A binder at this site has to cover a small greasy patch while also suiting the acidic side chains beside it, which are costly to pull out of water unless they find partners. The target is an MmcQ/YjbR family DNA-binding protein from Actinomycetes, and the binder is a helical miniprotein of 94 residues. All structures and binding effects here are computed, not measured, and could be mistaken.

Target sequence: MAVIEDVRPLGTELERSYQVYVRGQLKFRVKQIVYVAFSLDETVMGFAFPREERAALVASEPHKFQLPSASDMRFNWVHAELAALDPTEARELVVDAWRMVVPKKLTRAYDLTHPHGPG

Starting binder: MKNLTHEELEFAVIVAIFQAKRLRKRAGRYLAPKEAKKTVKIAEKWLKQLEKYKKIVQAGASKENSEEIIAYLEEMAKENEELQAAVAKARRAQ

Computed backbone of the complex, before any changes:
């Protein structure tokens, strides 16, 4: 069972990543790109994910993953219930979302120092 | 198994391809090396066959082709459920 504290440190630890609050909701950004966002009650994590694979992810594990709002369907974006994830799984999702918003050189450098993932 | 429309069958094959790729990635990440190699080989065997089935469905599968594909997907789903559970157990033990 994951909580926001299991992933919060990654929002500043990942290279070029920083945190901001927008109307009380925590977001992880690289430059102007939000790649992770949390609901106000911190139970739902939205994260960058390829939109062409999103339906398959939700179909595979519908108790973990849900489609975003209709207005967000145009973005590479999907939702997860944090309580349905284990902490390692939640950290993986954050790192994979970050990979989508940074150059491949940074993701390769990350993999060299984290051969077993974010831990 | 239900009768599937063309669109439903195509989506089922696409989901299976996604699931095989997901198993391959997670096995390499979480399983011990020997077990990871075995699991990756299974996922790659699935991917090879599923890409052939995807082409058949997109070209307009016959009833006989559709029945074969559905049976394959059903057997794969049972095996994938077991393998994904093993991966999840390994992940929780870390």
């Amino acid at each position: 069972m994951a909580v926001i504290e299991d992933v919060r440190p990654l929002g500043t630890e990942l290279e070029r990543s920083y945190q901001v609050y927008v109307r009380g909701q925590l977001k992880f950004r690289v430059k102007q790109i939000v790649y992770v966002a949390f609901s106000l009650d911190e139970t739902v994590m939205g994260f960058a994910f390829p939109r062409e694979e999103r339906a398959a992810l939700v179909a595979s594990e519908p108790h973990k993953f849900q489609l975003p709002s209709a207005s967000d369907m145009r973005f590479n974006w999907v939702h997860a219930e944090l309580a349905a994830l284990d902490p390692t799984e939640a950290r993986e999702l954050v790192v994979d979302a970050w990979r989508m918003v940074v150059p491949k050189k940074l993701t390769r450098a990350y993999d060299l120092t984290h051969p077993h993932g974010p831990g | 198994m239900k009768n599937l429309t063309h669109e439903e069958l195509e989506f089922a094959v696409i989901v299976a391809i996604f699931q095989a790729k997901r198993l391959r990635k997670r096995a390499g990440r979480y399983l011990a090396p020997k077990e990871a190699k075995k699991t990756v080989k299974i996922a790659e065997k699935w991917l090879k066959q599923l890409e052939k089935y995807k082409k058949i469905v997109q070209a307009g599968a016959s009833k006989e082709n559709s029945e074969e594909i559905i049976a394959y997907l059903e057997e794969m789903a049972k095996e994938n459920e077991e393998l994904q559970a093993a991966v999840a157990k390994a992940r929780r033990a870390q």

The binder's first helix runs from the patch around the target's F49, A56 and L57 to the acidic surface around E92 and D96, while its third helix reaches the target's D86 and E89. Each round makes a substitution in the parent, the best design so far.

Round 1 tries Y30L in the first helix, where the tyrosine rests against the target's T88 and E92 and hydrogen-bonds to E92. The likely effect is that binding gets much weaker. The variant cannot be placed reliably on the target, perhaps because leucine lacks the broad, flat face of a ring.

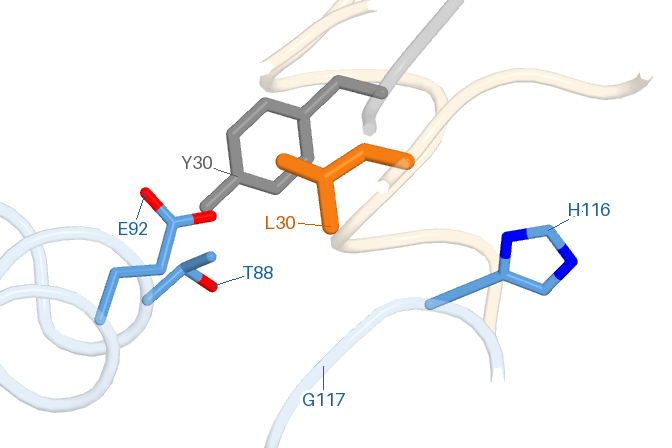
Y30L near the target's T88, E92 and H116, with the old side chain gray, the new one orange and target residues blue. Only one of the repeated predictions is pictured each time, with dashes for its possible hydrogen bonds; the description keeps to bonds found in a majority of the models.

Round 2 makes F18L, also in the first helix, where the phenylalanine nestles among the target's F49, E53, A56 and L57. What this does, in the prediction, is reduce binding sharply. No dependable complex emerges. Leucine is hydrophobic too, but probably too small to fill the same space.

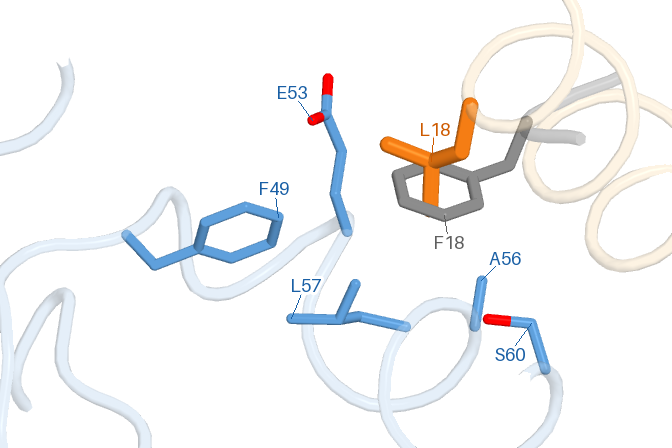
F18L with the target's F49, E53, A56, L57 and S60.

Round 3 tests F11I, earlier in that helix, where the ring lies over the target's A55 and A59. Following F11I, the modelled complex is far less stable, and its arrangement is uncertain. Alanines offer a low, nonpolar surface that a flat ring plausibly covers better than a short, branched chain.

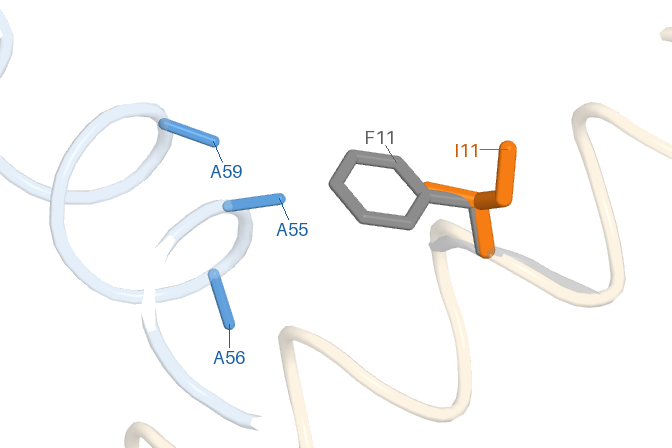
F11I, laid onto the earlier design's pose, with the target's A55, A56 and A59.

Round 4 tries Y30W, replacing the tyrosine that touches the target's T88 and hydrogen-bonds to E92. Predicted binding is roughly preserved, and the parent stays. Tryptophan leans on both residues without the hydrogen bond. Set beside leucine, this suggests that the aromatic surface matters more than the hydroxyl.

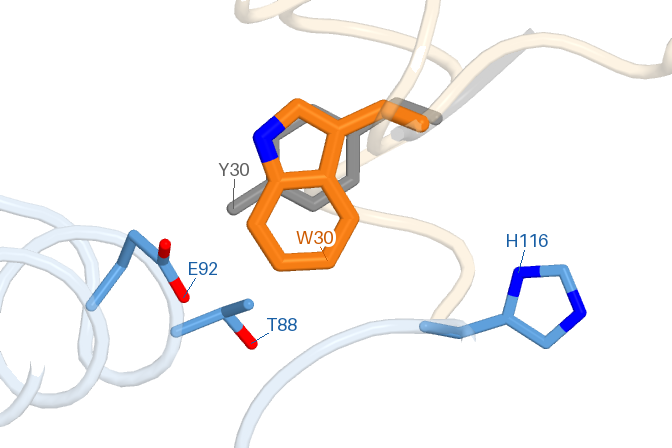
Y30W with the target's T88, E92 and H116.

Round 5 makes E67K in the third helix, where the glutamate has no lasting contact with the target. With this variant, the binder is predicted to bind more tightly, and it becomes the parent. The lysine makes no steady contact either, so any explanation is indirect: added positive charge may suit the acidic site from a distance.

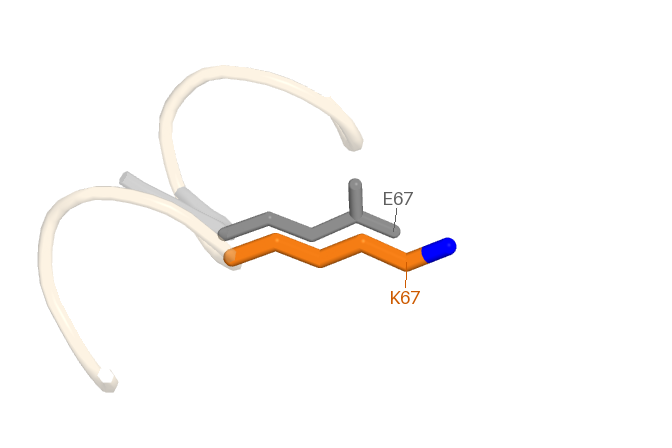
E67K, with no target residue close enough to draw.

Round 6 tests K25R in the first helix, where the lysine forms a salt bridge with the target's D96. For this binder, K25R is predicted to hinder binding severely. No trustworthy placement is found even though the charge is retained, so arginine's bulkier tip may fit poorly here.

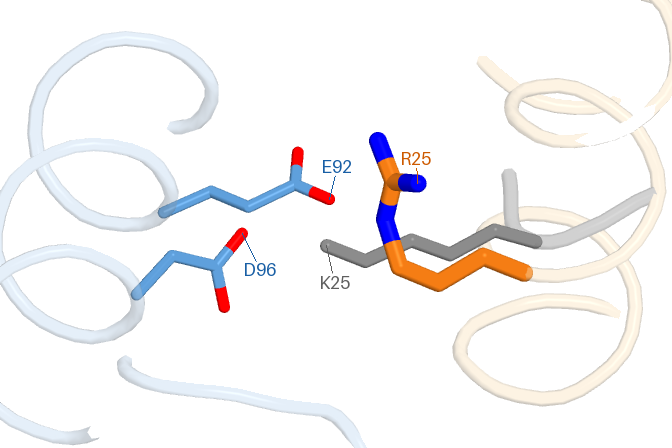
K25R with the target's E92 and D96.

Round 7 tries E81Q, at a third-helix glutamate with no steady hold on the target. The likely effect is that binding gets stronger, and Q81 joins K67 in the parent. Glutamine gains no contact to explain this. As in round 5, the binder loses a negative charge, which may ease long-range repulsion.

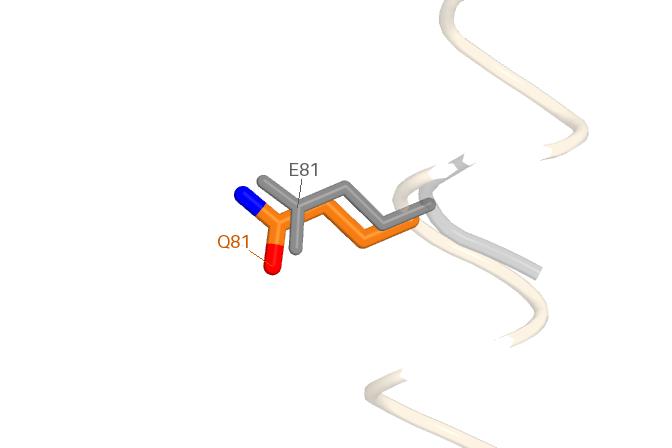
E81Q, with no target residue close enough to draw.

Round 8 makes R22K in the first helix, where the arginine pairs with the target's E61. What R22K is expected to do is cut binding substantially. The variant has no reliable bound position to inspect. Charge alone seems insufficient, and arginine's reach or broad tip may matter.

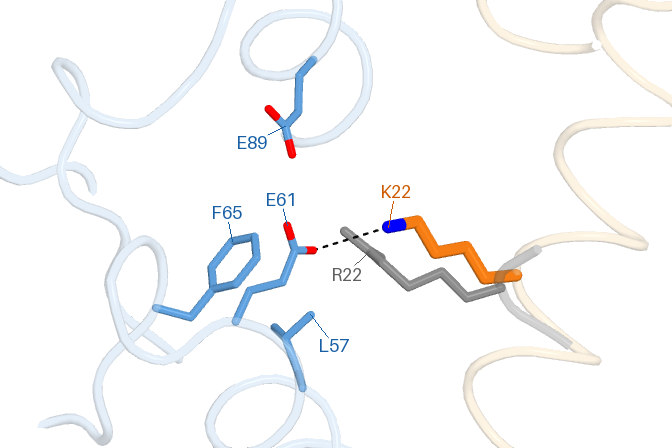
R22K with the target's L57, E61, F65 and E89.

Round 9 tests F11Y, adding a hydroxyl to the ring that covers the target's A55 and A59. Following this substitution, the predicted complex is much less stable, with no well-defined geometry. The hydroxyl may crowd the surface or lose water without finding a partner. Being aromatic is apparently not enough here.

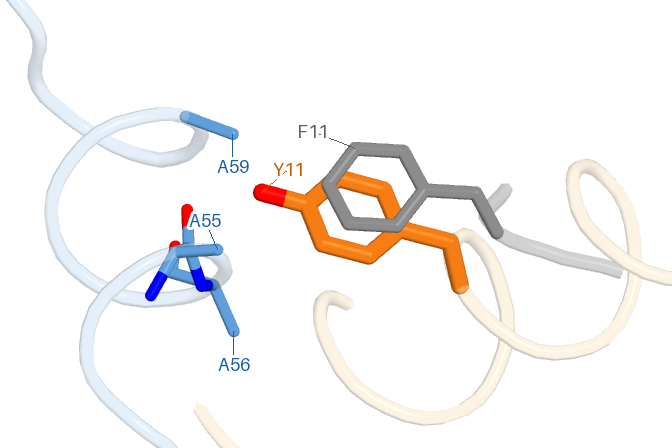
F11Y with the target's A55, A56 and A59.

Round 10 tries Q19L in the first helix, where the glutamine hydrogen-bonds to the target's S60. Modelled binding is greatly diminished. Leucine still touches S60 but cannot hydrogen-bond through its side chain, so it probably covers a polar group without compensating it.

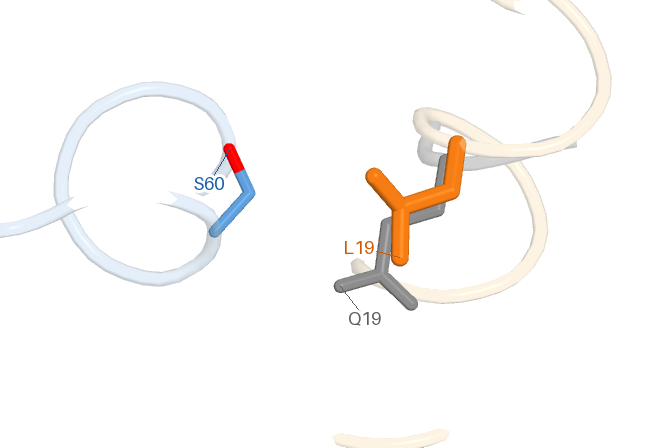
Q19L with the target's S60.

Round 11 makes G28P, late in the first helix, where the glycine makes no steady target contact. Once it is adopted, the binder is predicted to bind far more tightly, and P28 is carried forward. Proline does not engage the target either, but the binder's R26 now lies against the target's E92 and forms a salt bridge with it, while R22 lets go of E61. Proline restricts the backbone and often bends a helix, so it may position its neighbours better. The lost bridge also suggests that round 8 involved more than that pairing.

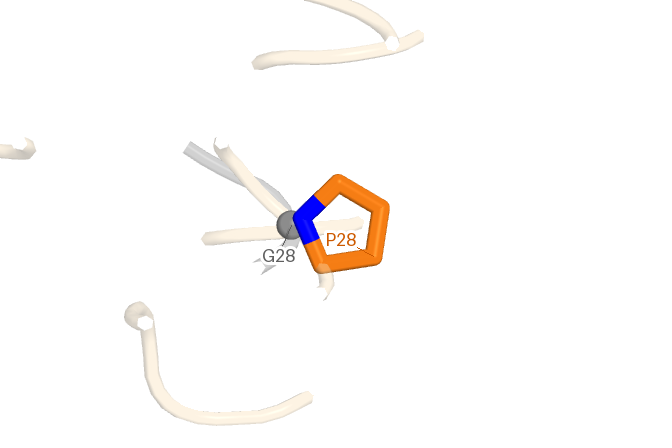
G28P, with no target residue close enough to draw.

Round 12 repeats F11I on the parent carrying P28, K67 and Q81, whose phenylalanine still covers the target's A55 and A59. For this binder, F11I hinders predicted binding badly. Again the placement is unreliable, so the gains elsewhere do not seem to make up for the ring.

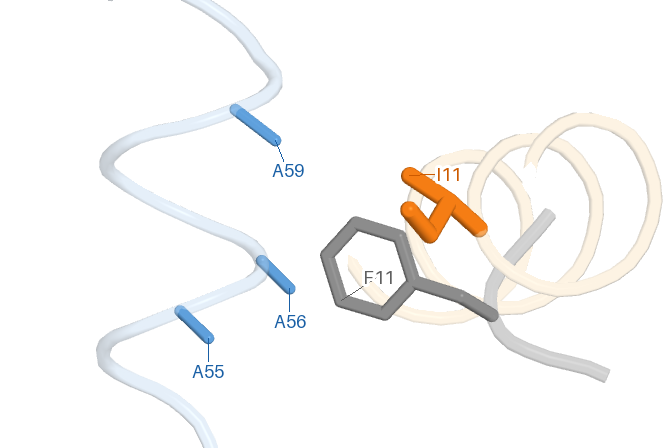
F11I with the target's A55, A56 and A59.

Round 13 tests R91A in the third helix. The arginine lies along the target's D86, T88 and E89 and forms salt bridges with both acids, though it also sits near the like-charged K64. The likely effect is that binding gets far weaker. Alanine offers only a backbone hydrogen bond to T88. The binder's R22 picks up the target's E61 and E89, and R92 pairs with D86, while R26 loses a bridge to E89. These rearrangements apparently cannot replace a side chain that supplies both charge and packing.

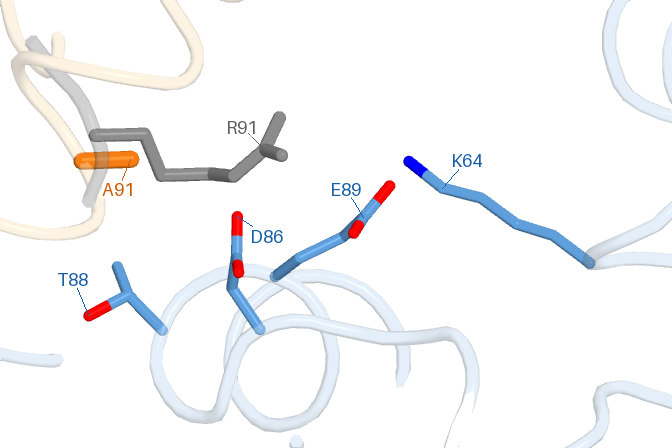
R91A with the target's K64, D86, T88 and E89.

Round 14 tries R26Q in the first helix, where the arginine bridges the target's E89 and E92 and rests against the latter. What this does, as modelled, is reduce binding greatly. Glutamine finds no steady partner, and the binder's Y30 loses its hydrogen bond to E92, although R22 regains E61. A shorter, neutral side chain presumably cannot span and offset these acids.

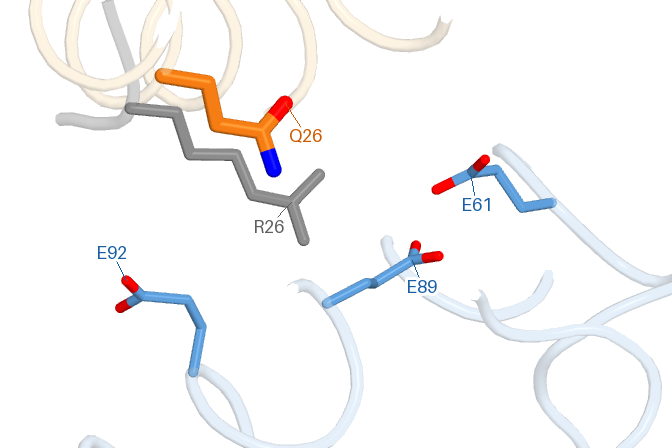
R26Q with the target's E61, E89 and E92.

Round 15 makes Y30R, at the tyrosine that sits on the target's T88 and hydrogen-bonds to E92. Following Y30R, the computed complex is far less stable. Arginine touches T88 and forms salt bridges with D86 and E92, and the binder's R22 gains E61 and E89. However, R26 loses its bridge to E89 and its packing against E92, and R29 loses its bridge to E92. The new arginine may compete with its neighbours for the acids, and, like leucine, it lacks the aromatic ring.

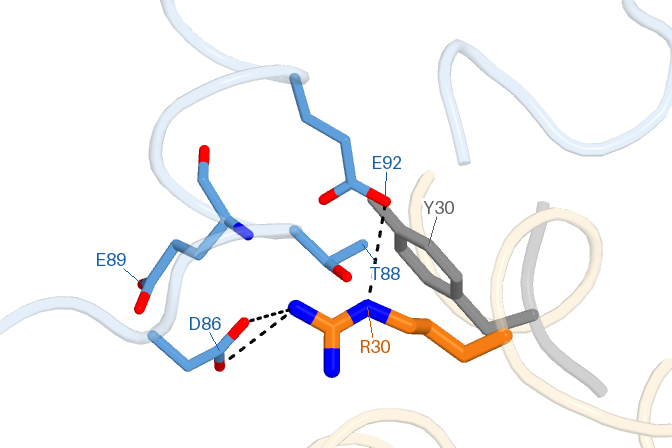
Y30R with the target's D86, T88, E89 and E92.

Round 16 tests F18M, replacing the ring set among the target's F49, E53, A56 and L57. Expected binding is sharply diminished. Methionine keeps these contacts except L57. The binder's F11, V15 and R22 newly touch the target's A56, S60 and L57 respectively, but Q19 loses its hydrogen bond to S60 and R26 its packing against E92. Together with leucine, this points to a need for a broad, rigid ring.

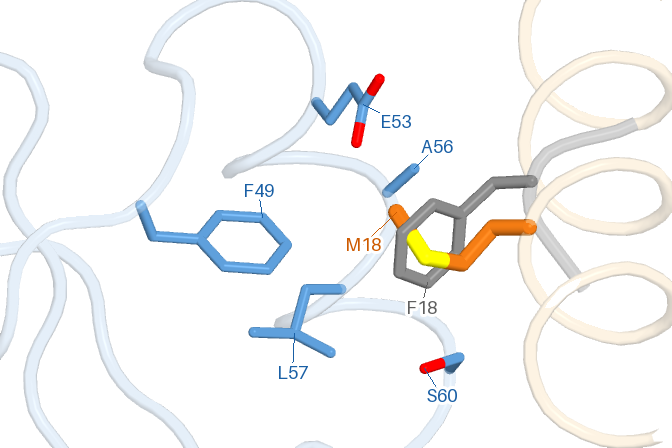
F18M with the target's F49, E53, A56, L57 and S60.

The best design overall carries G28P, E67K and E81Q. It is predicted to bind far better than the starting binder, with a confidently modelled interface, although none of these residues steadily touches the target.

Final binder: MKNLTHEELEFAVIVAIFQAKRLRKRAPRYLAPKEAKKTVKIAEKWLKQLEKYKKIVQAGASKENSKEIIAYLEEMAKENQELQAAVAKARRAQ

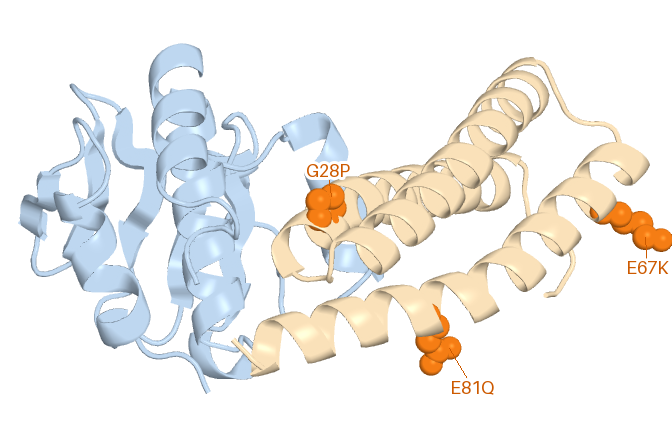
The final complex, with the target pale blue, the binder pale orange and side chains that differ from the start as orange spheres.

On the target's nonpolar patch, the predictions favor phenylalanine at binder positions 11 and 18, the first over A55 and A59 and the second beside F49, A56 and L57. The binder's V15 also touches A56 but is untested. Position 19 appears to need a hydrogen-bonding partner such as glutamine for the target's S60, and position 30 a large aromatic, tyrosine or tryptophan, against T88 and E92.

On the acidic surface, they favor the binder's K25 for D96, R26 for E89 and E92, and R91 for D86 and E89, with the untested R29 adding bridges to E92 and D96. Arginine is also preferred to lysine at 22, at least before P28 is introduced. They disfavor replacing the rings with non-aromatic chains, adding a hydroxyl at 11, making 19 hydrophobic, neutralizing the interface arginines, or treating lysine and arginine as interchangeable. The predicted gains lie away from direct contact, in a proline at 28 and the replacement of glutamates on the third helix.